The starting design is a helical minibinder of 77 residues, and its target is a polymerase nucleotidyl transferase domain-containing protein from the Terrabacteria group, or possibly one domain of it.

Target sequence: MTKAETETVKQLAIALPMNAIQSFCQRWQIAELSVFGSILRDDFNAESDVDFLYALKTNTRWRLSDLIDAEEELEKMLSRKVDLVGKTTIEQSHNWLRKQNILSSAKVIYEDE

Starting design: RFEKLKKHIIYQTAYVAEGEATEEEAKRFIEEAEEEVKALGEEELYIALDFLKMAYNAKSKEEKAIIKAAMKKRFLN

Predicted complex (target, then binder):
Amino acid sequence: MTKAETETVKQLAIALPMNAIQSFCQRWQIAELSVFGSILRDDFNAESDVDFLYALKTNTRWRLSDLIDAEEELEKMLSRKVDLVGKTTIEQSHNWLRKQNILSSAKVIYEDE
Amino acid sequence: RFEKLKKHIIYQTAYVAEGEATEEEAKRFIEEAEEEVKALGEEELYIALDFLKMAYNAKSKEEKAIIKAAMKKRFLN
């Protein structure tokens, strides 16, 4: 286990099932998964979504159905609403303030080799 | 599944209306959304799909802003 994974679990508003997340990322061909938003803040509560930022492995593409299936799987895993947001989508955004806020605050919880 | 598909179509519509999607991305959004909407057959989803198509077909920034505002009024309030 990487040092970042240990510190990420300790620093989040809720504990994440890191083994299940690792398996999930491997099955869905995710190269990097990060959390952002309220899970990193004090205002996180029982009604809060968990926001994930993902980057897919090179030459991997998801259809809309894949994105929805992956979100549903994470929701079952975590028993709360999940939003999966593509890192490339955020990096290409002309809304530089939103881009800055998400990318600078996101905490990596999974990274492939 | 219904709520997630609706959410993503609304998000895609805003993304297209804000000028952030390429022509190819917008066509792909529409194609994949059509496939999923047809599989579920819900009228509310066809309405959401219409907004995505209107955002794609809009020719000016003003038209895109009107479409985005109308979508927000229909689905988010």

All structures and binding effects here are computed, not measured, and may be mistaken.

The binder's first helix lies against a hydrophobic patch formed by the target's Leu64, Leu67 and Ile68. Binder Leu5 and His8 cover this patch, while Arg1, Lys4 and Lys7 pair with nearby target acids. On the second helix, Glu32 and Glu35 meet target arginines, and loop residue Glu20 reaches the target's Ser93 and His94. Each mutant of the binder is made from, and compared with, the baseline, meaning the best design so far.

## Mutant 1: Tyr11Arg and Ala33Lys

For Tyr11Arg with Ala33Lys, predicted binding to the target is far lower. In the baseline, Tyr11 on the first helix only grazes target Arg98, and Ala33 on the second grazes target Leu64. The mutant cannot be placed reliably on the target, so its contacts are unknown and neither mutation can be singled out.

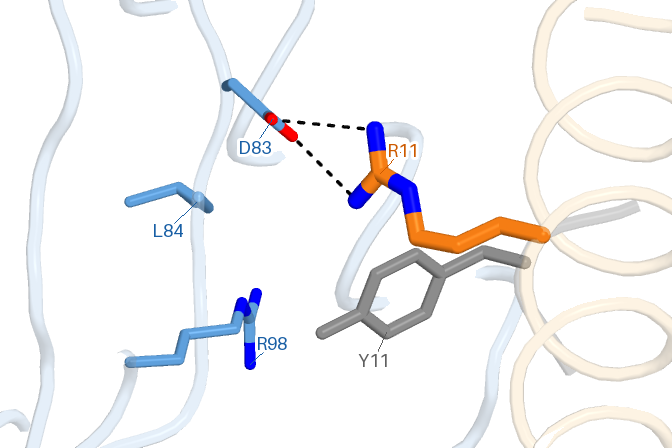
Tyr11Arg near target Asp83, Leu84 and Arg98, with the old side chain gray, the new one orange and target residues blue. In every panel, a dashed line is a polar contact in that particular model; the description keeps to bonds found in a majority of the models.

## Mutant 2: Arg1Tyr and Glu25Tyr

If the binder takes on Arg1Tyr and Glu25Tyr, its engagement with the target is expected to be impaired. Arg1 rests on target Ile68 and forms salt bridges with Asp69 and Glu72, whereas Glu25 on the second helix hardly reaches target Gln92. The mutant has no dependable modelled position, but losing a positive charge beside the target's acids is a plausible cost.

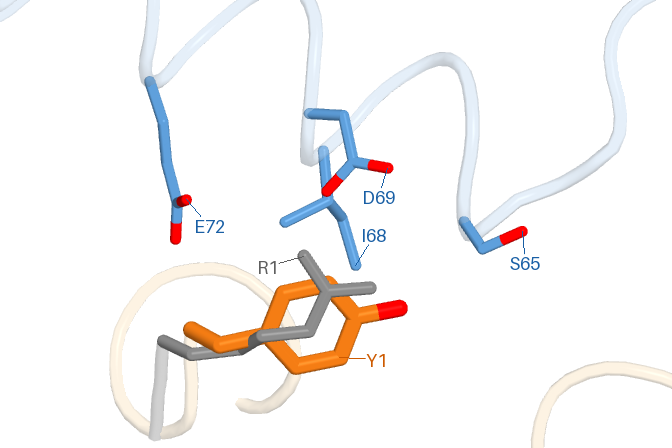
Arg1Tyr with target Ser65, Ile68, Asp69 and Glu72.

## Mutant 3: Ile9Leu and Ala69Ser

What Ile9Leu and Ala69Ser produce is tighter predicted binding, and both enter the baseline. Neither position, on the first and fourth helices respectively, keeps a steady contact with the target before or after. Elsewhere, binder Phe29 now settles against target Leu64. A shift in the binder's internal packing could be responsible, though the mutated residues' own contacts do not explain the gain.

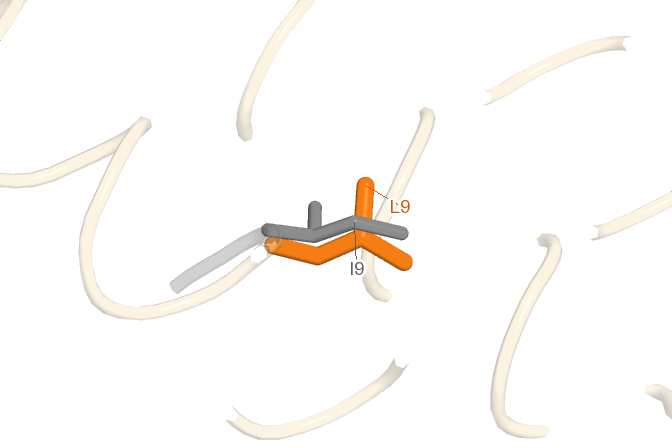
Ile9Leu, with no target residue close enough to be drawn.

## Mutant 4: Lys7Arg and Glu32Met

Swapped into the baseline, Lys7Arg and Glu32Met severely impair predicted binding. Lys7 on the first helix bridges target Glu71 and Asp83. Glu32 on the second pairs with target Arg63 and hydrogen bonds to the backbone of Leu64. No trustworthy complex emerges for the mutant. Arginine keeps the positive charge, while methionine gives up glutamate's polar chemistry, making Glu32Met the likelier cause on chemical grounds alone.

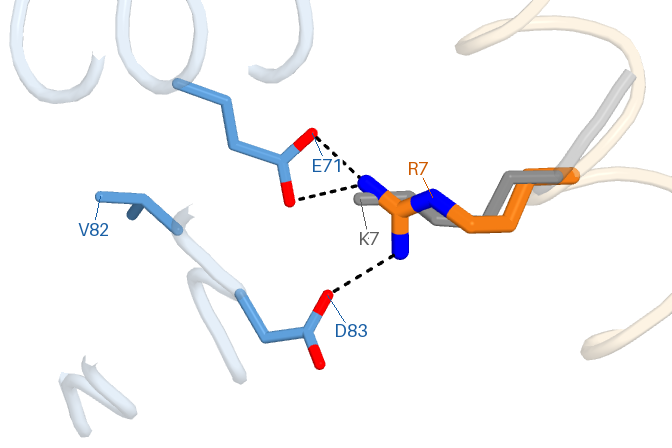
Lys7Arg with target Glu71, Val82 and Asp83.

## Mutant 5: Lys7Tyr and Glu32Tyr

Set against the baseline, the mutant with Lys7Tyr and Glu32Tyr is predicted to bind far more weakly. Bulky, neutral rings replace the charges that pair with target Glu71, Asp83 and Arg63. Tyrosine cannot form those salt bridges, which may account for the result, but the mutant's placement is too uncertain to show what the rings do.

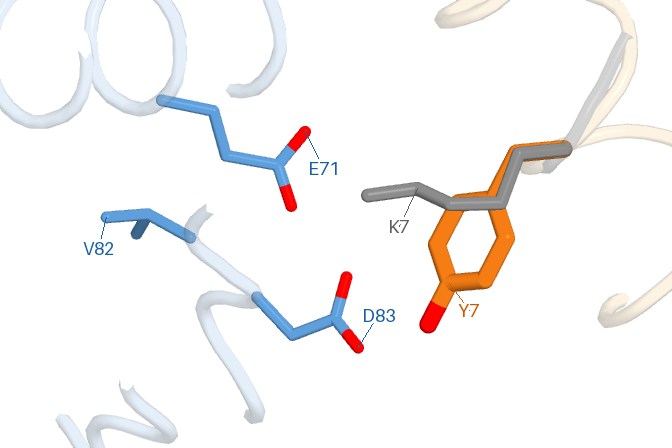
Lys7Tyr, laid onto the earlier design's pose, with target Glu71, Val82 and Asp83.

## Mutant 6: Tyr11Arg

For Tyr11Arg alone, predicted binding is far higher, and the mutation joins the baseline. Where tyrosine only brushes target Asp83, arginine forms a salt bridge, joining binder Lys7 at this acidic strand residue. The new pairing appears to outweigh the loss of the bridge between binder Lys4 and target Glu71. This also points to Ala33Lys as the trouble in mutant 1, perhaps because it puts a long, charged side chain beside target Leu64, although the baseline differs between the two.

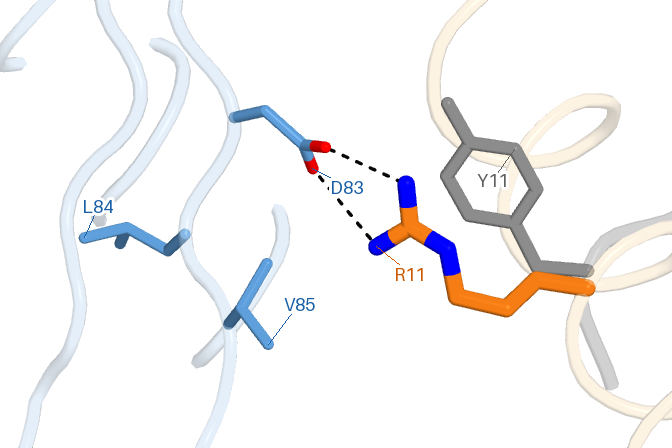
Tyr11Arg with target Asp83, Leu84 and Val85.

## Mutant 7: Phe29Leu and Glu36Ser

If the binder takes on Phe29Leu and Glu36Ser, its engagement is expected to be greatly impaired. Both second-helix side chains shrink: Leu29 loses the ring's contact with target Leu64, and Ser36 only skims target Leu64 and Ser65, where glutamate lies against Ser65. Binder Glu32 also loses its bridge to target Arg63. New polar contacts with target Glu71, Gln92 and His94 apparently cannot make up for the loosened second helix.

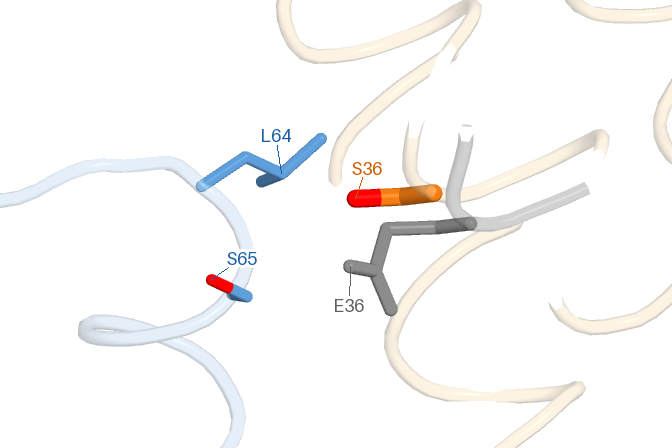
Glu36Ser with target Leu64 and Ser65.

## Mutant 8: Lys4Met

What Lys4Met produces is weaker predicted binding. Lys4, on the first helix, lies along target Ile68, Glu71 and Glu75, with a salt bridge to Glu75 and a hydrogen bond to the backbone of Val82. Methionine keeps the packing and extends it to target Glu72, but loses both polar links. Binder Glu36 also replaces Phe29 against target Leu64, so the cost may not be wholly local.

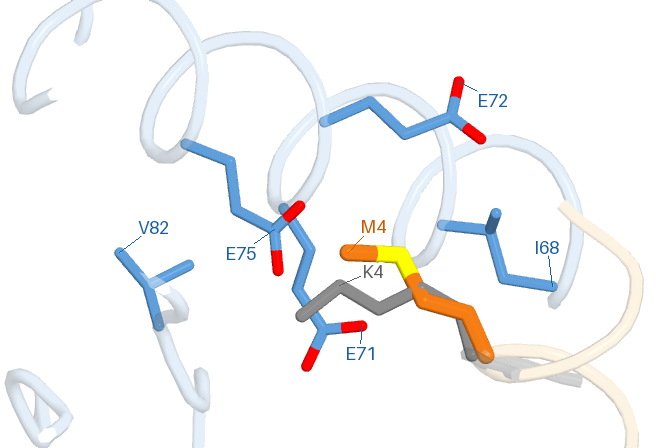
Lys4Met with target Ile68, Glu71, Glu72, Glu75 and Val82.

## Mutant 9: Lys4Leu and Arg74Tyr

Swapped into the baseline, Lys4Leu and Arg74Tyr boost predicted binding, and both are carried forward. Leu4 gives up lysine's polar links and sits against target Ile68, Glu71, Glu72 and Glu75, just as methionine does, while binder Arg1 gains packing against target Glu72. Binder position 74, on the fourth helix, has no lasting target contact as either residue. Leucine's branched shape may fit better than methionine, or Tyr74 may help indirectly, and the two effects cannot be separated.

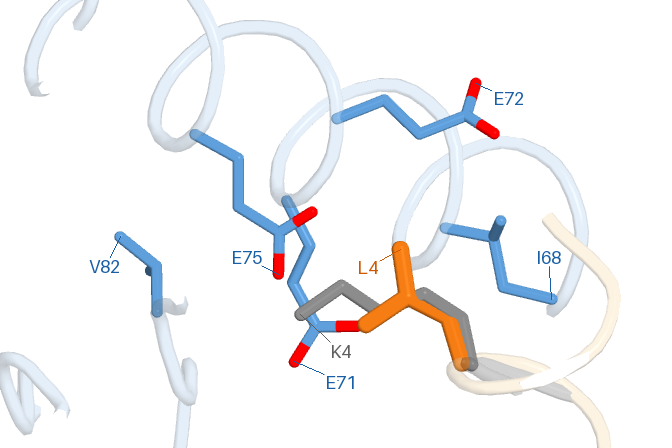
Lys4Leu with target Ile68, Glu71, Glu72, Glu75 and Val82.

## Mutant 10: Lys7Thr

Compared with the baseline, the Lys7Thr mutant is predicted to bind far more weakly. Lys7 here bridges target Glu71 and Asp83 and hydrogen bonds to the backbone of Val82, whereas threonine holds no steady contact. A long, positive side chain seems necessary to tie the target's helix to its neighbouring strand, and threonine has neither the reach nor the charge.

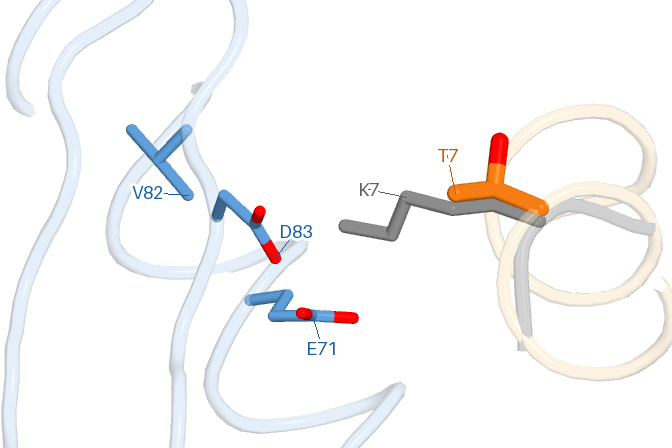
Lys7Thr with target Glu71, Val82 and Asp83.

## Mutant 11: Leu4Pro and Glu32Ala

For Leu4Pro with Glu32Ala, predicted binding is far lower. The mutations remove the leucine lying over target Ile68 and the carboxylate that holds target Arg63 and the Leu64 backbone. No reliable arrangement of the complex results. Proline may also distort the first helix, since it has no backbone NH to donate, so either mutation could be responsible.

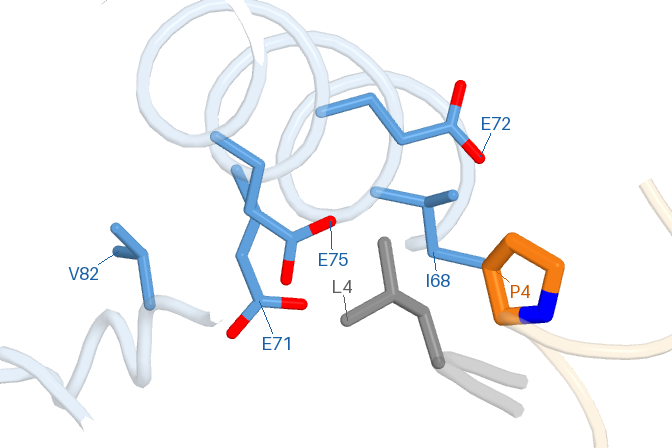
Leu4Pro with target Ile68, Glu71, Glu72, Glu75 and Val82.

## Mutant 12: Leu4Arg and Arg28Glu

If the binder takes on Leu4Arg and Arg28Glu, its engagement is expected to fall sharply. Arg4 keeps most of leucine's packing and forms a salt bridge with target Glu75. On the second helix, Glu28 turns a like-charge contact with target Arg61 into another bridge. Binder Arg1, however, loses its packing and backbone hydrogen bond with target Glu72. These contacts do not readily explain so large a drop, and added charge pairs are evidently no guarantee of improvement.

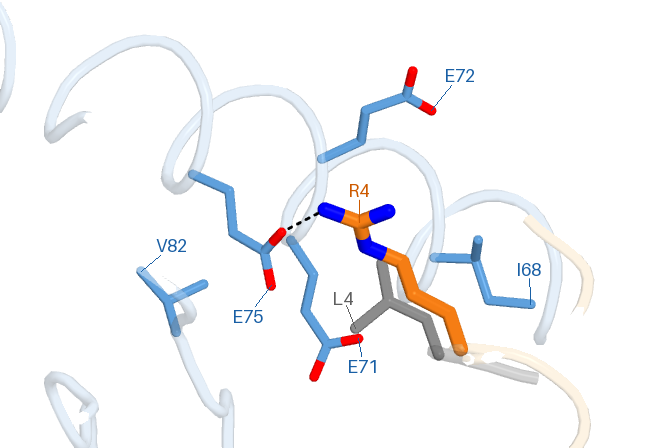
Leu4Arg with target Ile68, Glu71, Glu72, Glu75 and Val82.

## Mutant 13: Arg11Gly and Glu35Phe

What Arg11Gly and Glu35Phe produce is much weaker predicted binding. The bridges from Arg11 to target Asp83 and from Glu35 to target Arg63 disappear, and neither replacement keeps hold of the target. Packing also rearranges around target Leu64 and thins at Glu72 and Glu75. Mutant 6 suggests that losing Arg11 matters, and glycine may destabilize the helix, but the share due to Glu35Phe is unknown.

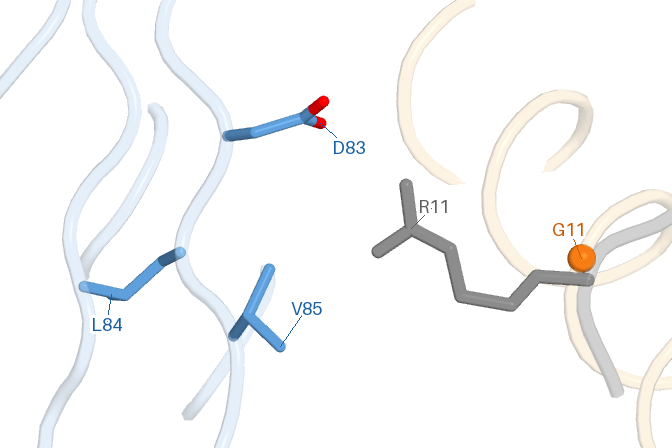
Arg11Gly with target Asp83, Leu84 and Val85.

## Mutant 14: Leu4Lys and Arg28Gln

Introduced into the baseline, Leu4Lys and Arg28Gln impair predicted binding. Lysine recovers its links to target Glu75 and the Val82 backbone but lacks leucine's contact with Glu72. Gln28 relieves the like-charge contact with target Arg61, yet gives up the packing there and merely grazes Arg61 and Arg63. Lost packing at either position could outweigh the better charge balance.

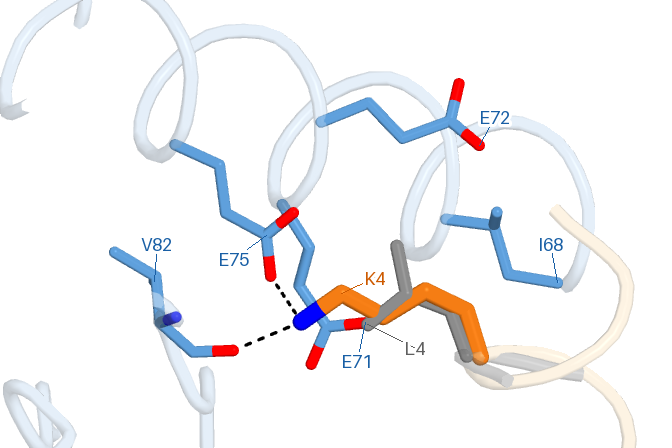
Leu4Lys with target Ile68, Glu71, Glu72, Glu75 and Val82.

## Mutant 15: Glu32Ala

Against the baseline, the Glu32Ala mutant is predicted to bind far more weakly. Glutamate lies along target Arg63, pairs with its charge and hydrogen bonds to the Leu64 backbone, while alanine retains only a faint touch on Leu64. This isolates Glu32 as an important residue and suggests that its loss contributes to mutants 4, 5 and 11.

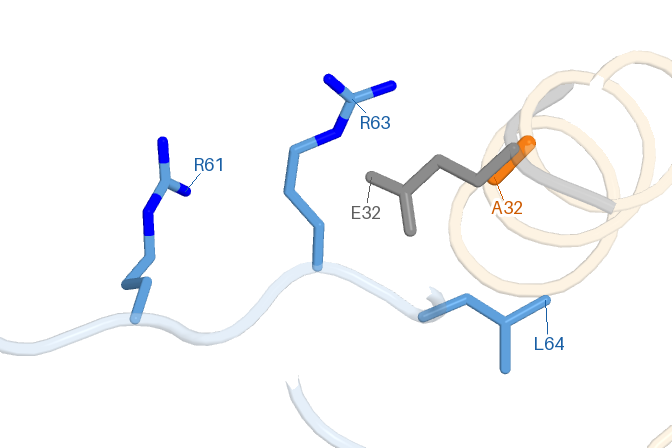
Glu32Ala with target Arg61, Arg63 and Leu64.

## Mutant 16: Leu5Met and Gly19Ser

For Leu5Met with Gly19Ser, predicted binding is lower. Position 5 on the first helix shifts its contact from target Ile68 to Leu64, and binder His8 picks up Ile68. Loop position 19 scarcely meets target His94 as either residue. The contacts give no clear cause, though methionine may fit less snugly, or the loop may need glycine's backbone freedom.

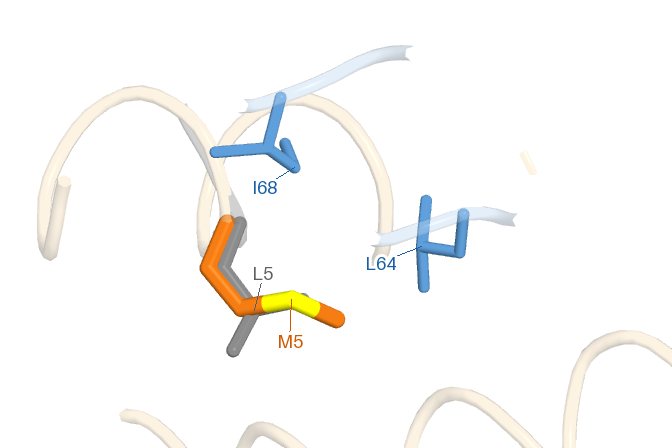
Leu5Met with target Leu64 and Ile68.

## Mutant 17: His8Phe and Arg28Glu

If the binder takes on His8Phe and Arg28Glu, its engagement is expected to be severely impaired. Phe8 keeps histidine's packing against target Leu64, Leu67 and Glu71 and adds Ile68, but cannot hydrogen bond to Glu71. Glu28 again bridges target Arg61, and binder Arg11 gains a hydrogen bond to the target's Leu84 backbone, while binder Arg1 and Leu4 lose contacts with target Glu72 and Glu75. The missing histidine hydrogen bond may matter, but Arg28Glu, shared with mutant 12, is also suspect.

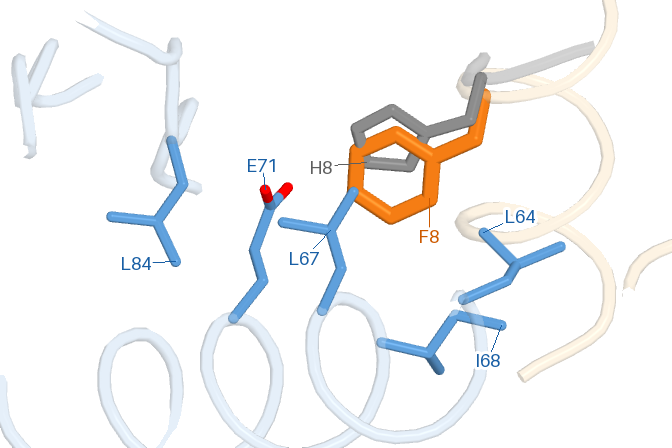
His8Phe with target Leu64, Leu67, Ile68, Glu71 and Leu84.

## Mutant 18: Glu36Met

What Glu36Met produces is essentially unaltered predicted binding, so the baseline keeps glutamate. Methionine preserves the second helix's contact with target Ser65 and extends it to Leu64 and Ile68, and binder His8 also reaches Ile68. The position seems not to require a charge, but the added hydrophobic contact brings no evident benefit.

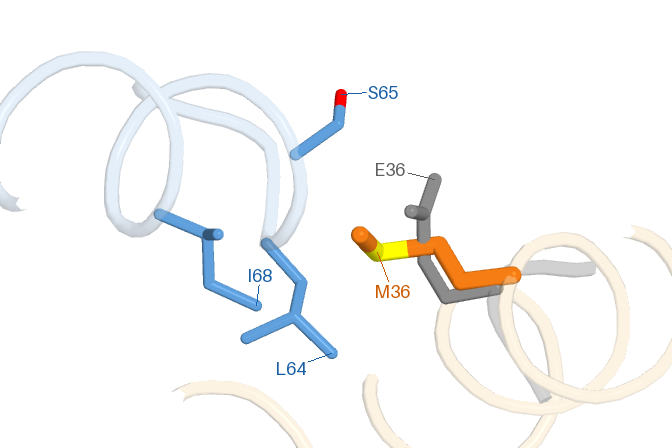
Glu36Met with target Leu64, Ser65 and Ile68.

## The best design and what the target wants

The best design is mutant 9, which carries Lys4Leu, Ile9Leu, Tyr11Arg, Ala69Ser and Arg74Tyr. It is predicted to bind far better than the start, with a confidently modelled interface.

Final design: RFELLKKHLIRQTAYVAEGEATEEEAKRFIEEAEEEVKALGEEELYIALDFLKMAYNAKSKEEKAIIKSAMKKYFLN

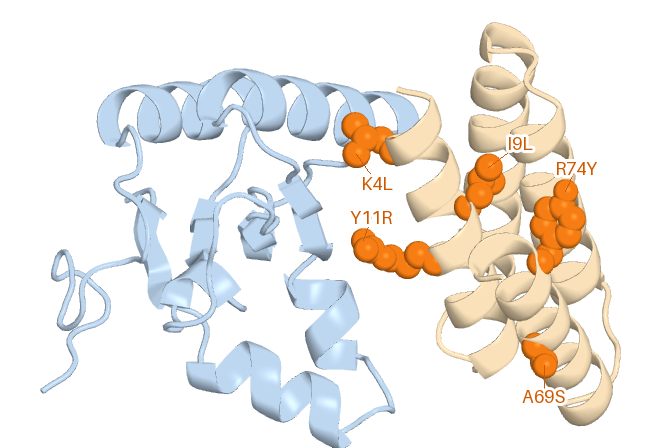
The whole final complex, with the target pale blue, the binder pale orange and the side chains that differ from the start as orange spheres.

The predictions favor a binder that covers the target's Leu64, Leu67 and Ile68 and matches the charges on either side. The clearest evidence, from single mutations, supports long, positive side chains at binder positions 7 and 11: lysine between target Glu71 and Asp83, and arginine on Asp83. It equally supports glutamate at position 32, facing target Arg63 and the Leu64 backbone.

Paired mutations give more tentative support to hydrophobic Leu4, Leu5 and Phe29 on the binder, and to His8, which combines packing with a hydrogen bond. They also favor keeping binder Arg1 by target Asp69 and Glu72, and binder Glu35 by target Arg63. Position 36 accepts either glutamate or methionine.

The predictions argue against shortening or neutralizing binder residues 7, 11 and 32, and against methionine at position 4. Proline or arginine at 4, lysine at 33 and replacements of Arg28 also warrant caution, although none is tested alone. Even where a mutation adds a salt bridge or more packing, predicted binding does not necessarily improve.